# Nanobody variants against a DUF1059 domain-containing protein

The site on this DUF1059 domain-containing protein posed a mixed chemical problem. Its helices displayed methionine, valine and tryptophan among lysines and acidic residues, so a binder had to cover nonpolar surface while giving nearby charges a partner or access to water.

Target sequence: MKTMTCKELGGQCDQELSAESWDEMVKVMTKHVMEKHPDVAKEMEKMHKQDPQKWGKEMKPKWNAAPDL

Starting nanobody (VHH): EVQLVESGGGLVQPGGSLRLSCAASGFTSPPLYMAWYRQAPGKGRELVAGIDDGGRTGYADSVKGRFTISRDNAKNTLYLQMNSLRPEDTAVYYCAAFQYDPRYDEIYFHWGQGTLVTVSS

Backbone model:
């Protein structure tokens, strides 16, 4: 299990998010953004028109480097 | 190309009902979540209701018991049934879809253009 904050995943708050796999962390972060940060979701839509892989390219390495508990 | 098109907004008296629809097209796989948001003048966009790919739903406290989100997968359409409407429900309502693409490790967020709901006598 790994724990990362919303800010570490590119969001706006200090909420800790935990998951057993990267795919589950993506689902957890998606739900958090949906519930708490609709402005972040809107800005990601704009950003994806220019670089459709920007978030994944930046965050997957951070997940890989995060300590496993 | 993903498109979300909202319809069903309009003018309604307090206590009335409206049903919003969101026609979805262009998805190559089912979205992880779909949701309705709203934005009143001078305020931020807020979550109203969400539904996941397993049919589990969630609602903002301000609309619980009055609004019902549902999804018709055969028609690729998201609905919001709004009952007991109040002036405070006046806003532009947006359909949203949230999709994960594991080929790119990427979260995609899609928004509709919005439909106006006005609750006033």
């Amino acid at each position: 299990m790994k724990t990362m904050t919303c800010k570490e995943l590119g969001g706006q708050c200090d909420q800790e998010l935990s998951a057993e796999s990267w795919d589950e962390m993506v689902k957890v972060m998606t739900k958090h953004v949906m519930e708490k940060h609709p402005d972040v979701a809107k800005e990601m839509e704009k950003m994806h028109k220019q670089d459709p892989q920007k978030w994944g390219k930046e965050m997957k390495p951070k997940w890989n480097a995060a300590p496993d508990l | 190309e993903v498109q979300l098109v909202e319809s069903g907004g309009g003018l309604v008296q307090p206590g009335g009902s409206l049903r919003l629809s969101c026609a979805a097209s262009g998805f190559t796989s089912p979205p992880l979540y779909m949701a309705w948001y709203r934005q009143a003048p001078g305020k931020g966009r807020e979550l109203v209701a969400g539904i996941d790919d397993g049919g589990r739903t969630g609602y903002a406290d301000s609309v619980k018991g009055r609004f019902t989100i549902s999804r018709d997968n055969a028609k690729n359409t998201l609905y919001l049934q709004m009952n007991s409407l109040r002036p405070e429900d006046t806003a532009v309502y947006y359909c949203a879809a949230f999709q994960y693409d594991p080929r790119y490790d990427e979260i995609y967020f899609h928004w509709g253009q919005g439909t106006l709901v006005t609750v006033s006598s």

All structures and binding changes were computed, and none was checked by experiment. Residues are numbered sequentially along each chain, without an antibody numbering scheme.

In the starting model, the nanobody's CDR1 lay against the target helix running through K27, T30, K31 and M34. CDR3 reached from target W22 and D23 across to H48, P52 and W55, while framework residues met target M34, E35, A41 and E45. Each step was compared with the incumbent, the best design up to that point.

## Step 1: I107L

The CDR3 edit I107L left computed binding about the same. Isoleucine had rested against target V26, T30 and W55. Leucine kept W55, exchanged the others for H48 and formed a backbone hydrogen bond with target P52. The two isomers apparently offered comparable nonpolar cover, and I107 stayed.

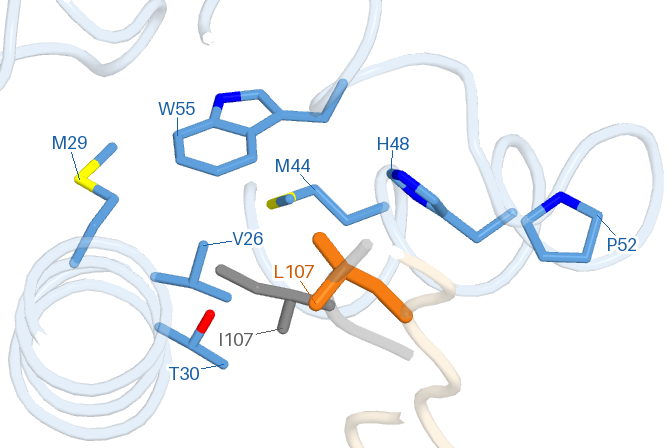
I107L is shown with the old side chain in gray, the new one in orange and target residues, including V26, T30, H48, P52 and W55, in blue. In every panel, a dashed line is a polar contact in that particular model; a bond that most other predictions lack is treated as absent in the text.

## Step 2: F109L

With F109L, also in CDR3, predicted affinity was essentially unchanged. The ring had contacted target V33, A41 and M44, whereas the smaller leucine met M34 and E45. Elsewhere, binder Y33 gained a hydrogen bond to target E35 and binder D52 a salt bridge to target K31, which may have offset the loss of the ring. The edit was not kept.

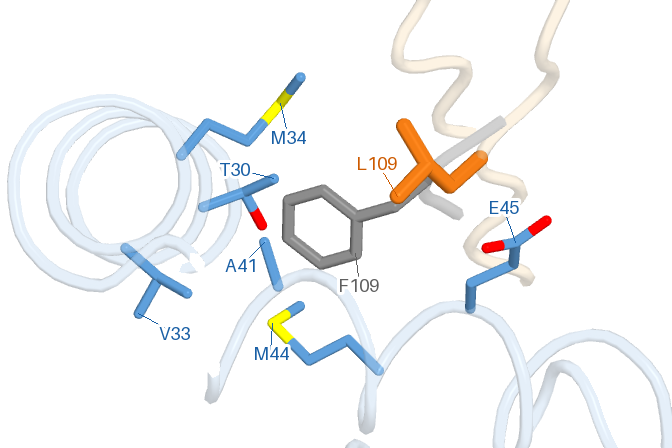
F109L is shown among target V33, M34, A41, M44 and E45.

## Step 3: G58T and Y104T

Together, G58T and Y104T improved the modelled interface. In CDR2, glycine had made no steady contact, while threonine lay against target E35 and hydrogen-bonded to it, a natural role for a hydroxyl beside a carboxylate. In CDR3, the tyrosine's contact with target Q53 gave way to a backbone hydrogen bond.

Binder Y33 also bonded to target E35 and binder D52 paired with target K31, although binder E106 lost its hydrogen bond to target H48. This step alone could not divide the credit, and both edits entered the incumbent.

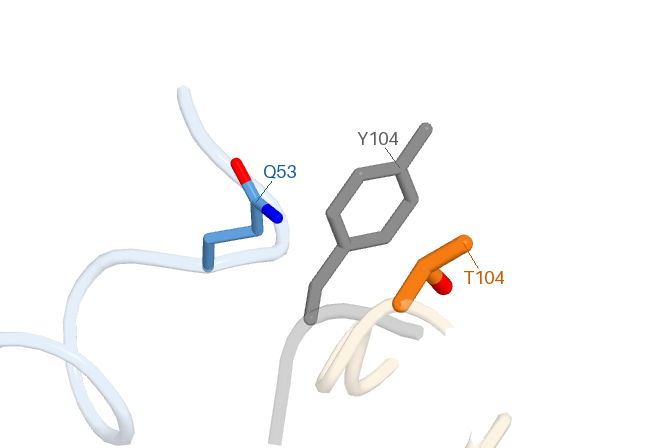
Y104T is shown beside target Q53.

## Step 4: D105V and Y108L

The pair D105V and Y108L sent computed binding down. Binder D105 had sat near the like charge of target D23, but had also made a hydrogen bond to W22 and a salt bridge to K60. Valine could supply neither and simply touched target G56. Leucine at 108 preserved the contact with target P52. The lost polar bonds were a plausible cause, though not an isolated one, and both edits were dropped.

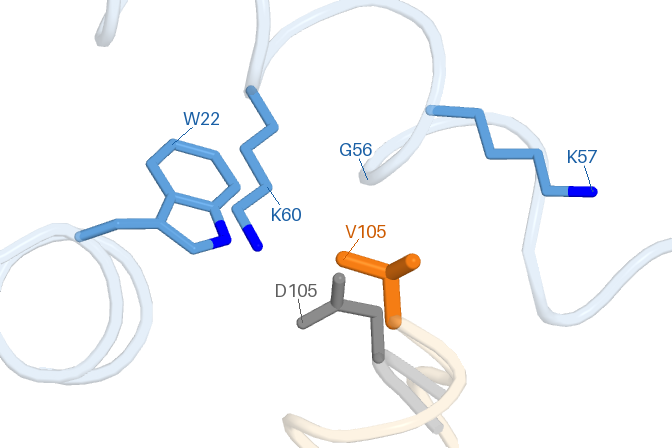
D105V is shown with target W22, G56, K57 and K60.

## Step 5: A97Y and Y108W

A variant carrying A97Y and Y108W performed on a par with the incumbent in silico. Neither alanine nor tyrosine at 97 held a steady target contact, and tryptophan at 108 leaned on target P52 as tyrosine had. The added aromatic bulk found no new partner and was not retained.

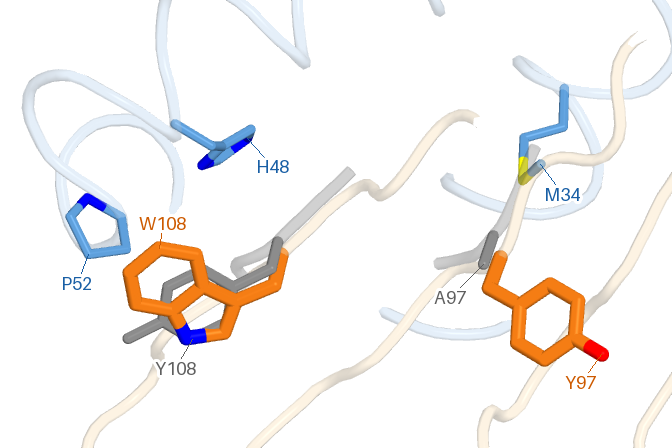
A97Y and Y108W are shown with target M34, H48 and P52.

## Step 6: A97G

A97G made no appreciable difference to computed binding. Alanine had lacked a steady contact, and glycine only grazed target M34. As with the tyrosine tried there, this suggested that position 97 contributed little to the interface. Alanine remained.

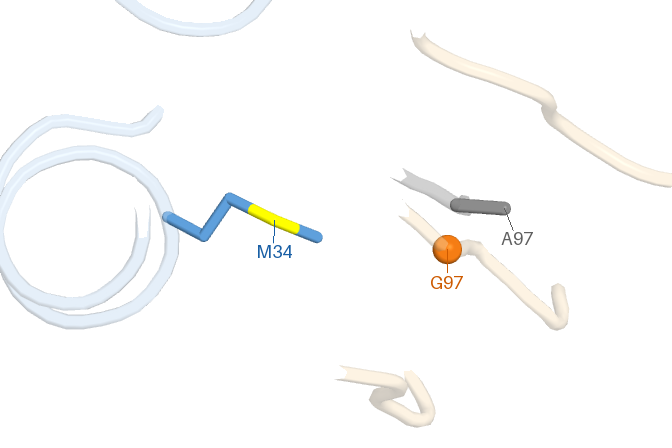
A97G is shown near target M34.

## Step 7: Y100R and Y108L

After Y100R and Y108L, predicted affinity was lower. Binder Y100 had lain against target D23 and V26 and hydrogen-bonded to D23. Arginine kept both neighbours and formed a salt bridge with D23, but leucine at 108 scarcely reached target P52. Binder D105 also lost its bond to target W22, and binder Y37 its contact with target P38. The new charge pair apparently did not cover these costs, so the incumbent stood.

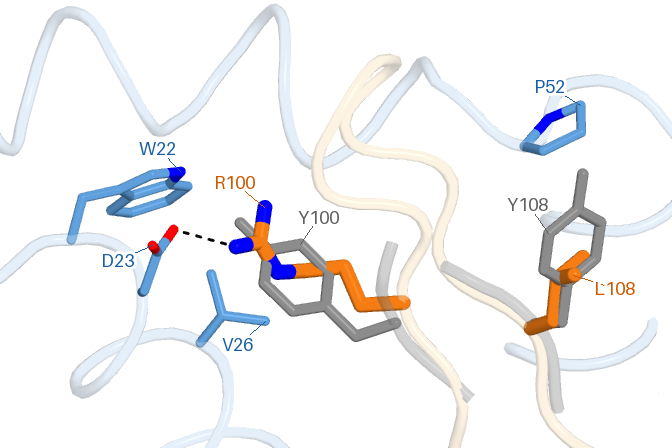
Y100R and Y108L are shown with target W22, D23, V26 and P52.

## Step 8: T58N and Y100M

Combining T58N with Y100M made the modelled interface deteriorate. Asparagine still touched target E35, and methionine still touched D23 and V26, but the hydrogen bond from each position to its acidic partner was gone. Binder W111 gained one to target E45. The result suggested that at least one of the original hydroxyl-bearing side chains mattered, and both stayed in place.

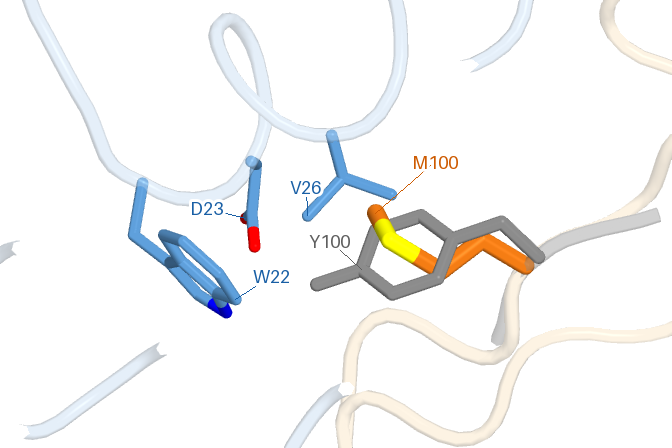
Y100M is shown with target W22, D23 and V26.

## Step 9: L32F

The single CDR1 edit L32F outperformed the incumbent in silico. Leucine had only brushed target K27, whereas phenylalanine settled against K27 and T30. The larger ring probably covered more of the lysine's hydrocarbon stem and the threonine's methyl group. Binder W111 gained a hydrogen bond to target E45, while binder Y33 and Y37 lost some packing around target M34. F32 was carried forward.

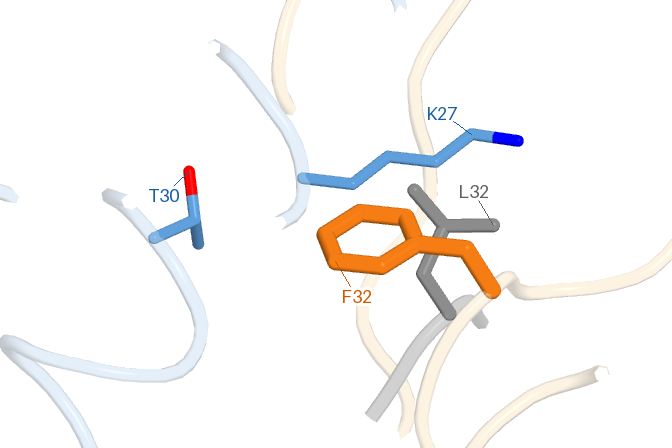
L32F is shown beside target K27 and T30.

## Step 10: Y33E and Y108A

With Y33E and Y108A, computed binding went down. Glutamate at 33 formed a salt bridge with target K31 but gave up the tyrosine's contact and hydrogen bond with target E35. Binder T58 lost its hold on E35 too, perhaps because the new carboxylate repelled that residue. Alanine at 108 lost target P52 and made only a glancing contact with H48. Either edit could have been responsible, and neither was kept.

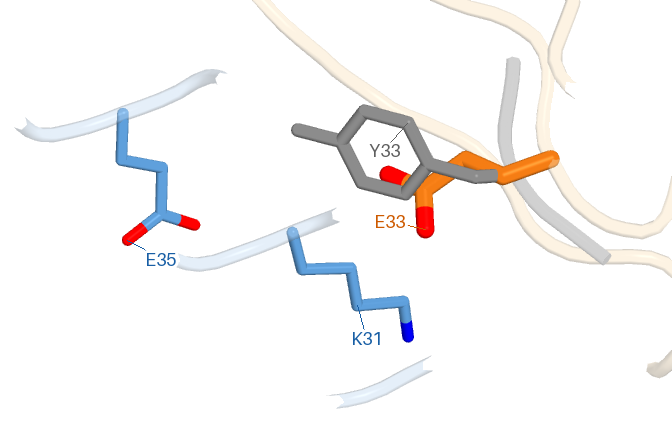
Y33E is shown with target K31 and E35.

## Step 11: F32D and F109L

The variant with F32D and F109L underperformed in silico. Aspartate at 32 replaced the ring's packing against target K27 and T30 with a salt bridge to K27. In the incumbent, binder F109 had spanned target T30, M34, M44, E45 and H48. Leucine kept M44 and E45 and added A41, but no longer reached the rest. With both rings removed at once, the cause was ambiguous, and the incumbent remained.

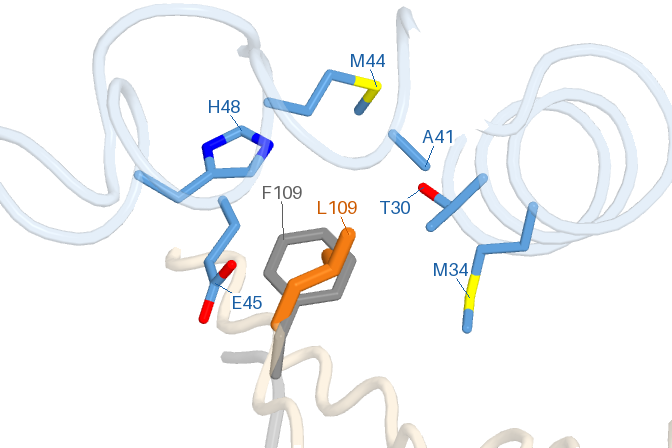
F109L is shown among target T30, M34, A41, M44, E45 and H48.

## Step 12: T104Y

Restoring tyrosine through T104Y left predicted affinity about level. Both residues made a backbone hydrogen bond to target Q53, an interaction that seemed indifferent to this side-chain swap. That pointed to G58T as the likelier source of the gain in step 3, although the surrounding sequence had since changed. T104 stayed.

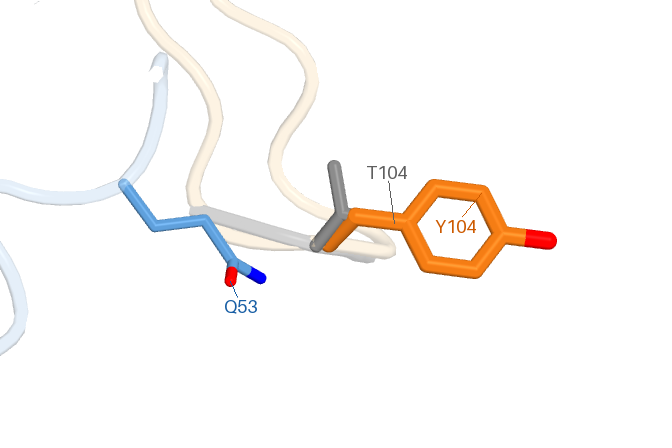
T104Y is shown next to target Q53.

## Step 13: F109L

Made alone on this incumbent, F109L lowered predicted affinity. Leucine retained only target E45 and lost T30, M34, M44 and H48, despite new contacts by other binder residues with T30 and M34. The same edit had been neutral in step 2, when the ring sat differently, so its value seemed to depend on the rest of the interface. F109L could therefore have accounted for the decline in step 11. Phenylalanine was retained.

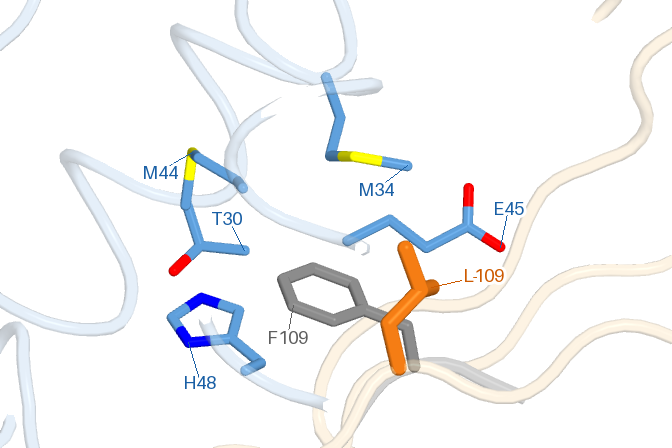
F109L is shown with target T30, M34, M44, E45 and H48.

## Step 14: F32D and Y108H

When F32D was paired with Y108H, computed binding went up. Aspartate gave up target T30 but both lay against K27 and formed a salt bridge with it, while binder D53 lost its own bridge to that lysine. Histidine kept a ring against target P52, a pairing that often suits proline. Elsewhere, binder Y33 regained target M34 and binder D105 lost its salt bridge with target K60. Neither edit was tested alone, and both passed into the incumbent.

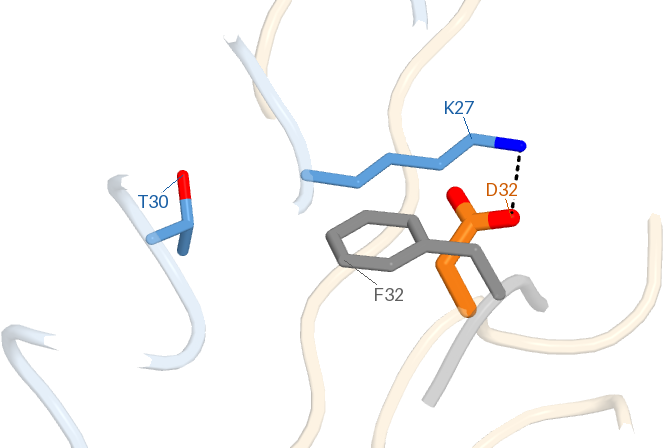
F32D is shown beside target K27 and T30.

## Step 15: A96R

A96R, at the base of CDR3, caused the modelled interface to deteriorate. Alanine had hardly reached target M34, while arginine lay along it and formed a salt bridge with target E45. These local gains did not explain the result. Binder I107 lost its contact with target W55, so the long side chain may have disturbed the loop. The edit was discarded.

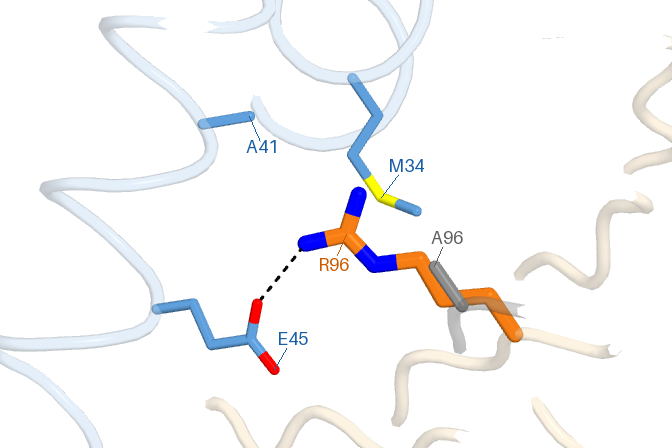
A96R is shown with target M34, A41 and E45.

## Step 16: D52E and T104Y

D52E with T104Y left computed binding much as it was. The longer glutamate preserved the salt bridge to target K31 and added some packing against it, while position 104 kept its backbone hydrogen bond to target Q53. Either acid seemed able to serve the lysine, and neither edit was adopted.

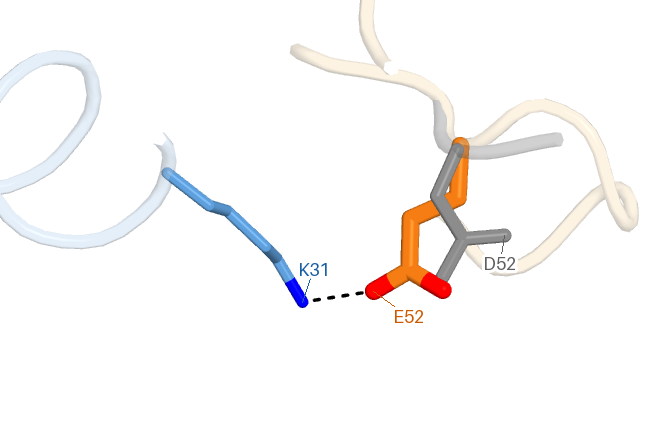
D52E is shown next to target K31.

## The design with L32D, G58T, Y104T and Y108H

The incumbent from step 14 was the best design overall. It far outperformed the starting nanobody in silico, and its interface was predicted with confidence.

Final sequence: EVQLVESGGGLVQPGGSLRLSCAASGFTSPPDYMAWYRQAPGKGRELVAGIDDGGRTTYADSVKGRFTISRDNAKNTLYLQMNSLRPEDTAVYYCAAFQYDPRTDEIHFHWGQGTLVTVSS

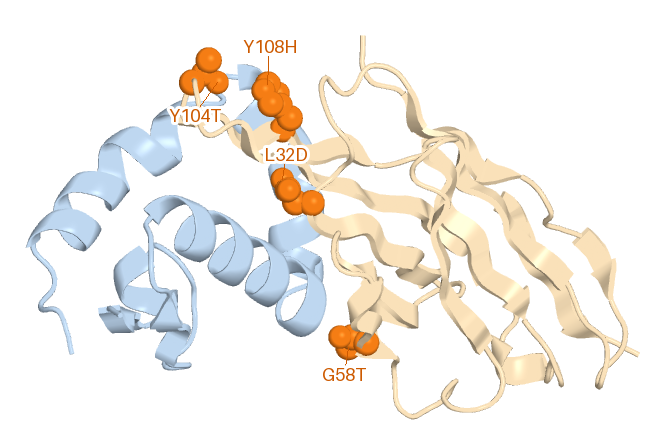
The whole final complex is shown with the target in pale blue, the binder in pale orange and the side chains of L32D, G58T, Y104T and Y108H as orange spheres.

## What this target wanted from a binder

The predictions favored polar partners along the target's charged helix: acids at binder 32 and 52 for target K27 and K31, and hydroxyl-bearing Y33 and T58 for target E35. Phenylalanine also served better than leucine at 32. Binder Y100 and D105 supplied hydrogen bonds to target D23 and W22.

For the nonpolar surface, the models favored aromatic Y37, F98 and F109 around target M34, an aliphatic residue at 107 against target W55, and framework W111 over target A41. Of these, F109 had the most direct support, though only in the later background. A ring at 108 appeared to suit target P52: every variant with leucine or alanine there underperformed, although each carried a second edit. Binder positions 97 and 104 tolerated the substitutions tried.

The predictions argued against arginine at 96, against shrinking F109, and against edit pairs that removed the hydrogen bonds at 33, 58, 100 or 105. A new salt bridge was no guarantee of higher predicted affinity, and the variants that added one but declined had also given up packing or hydrogen bonds.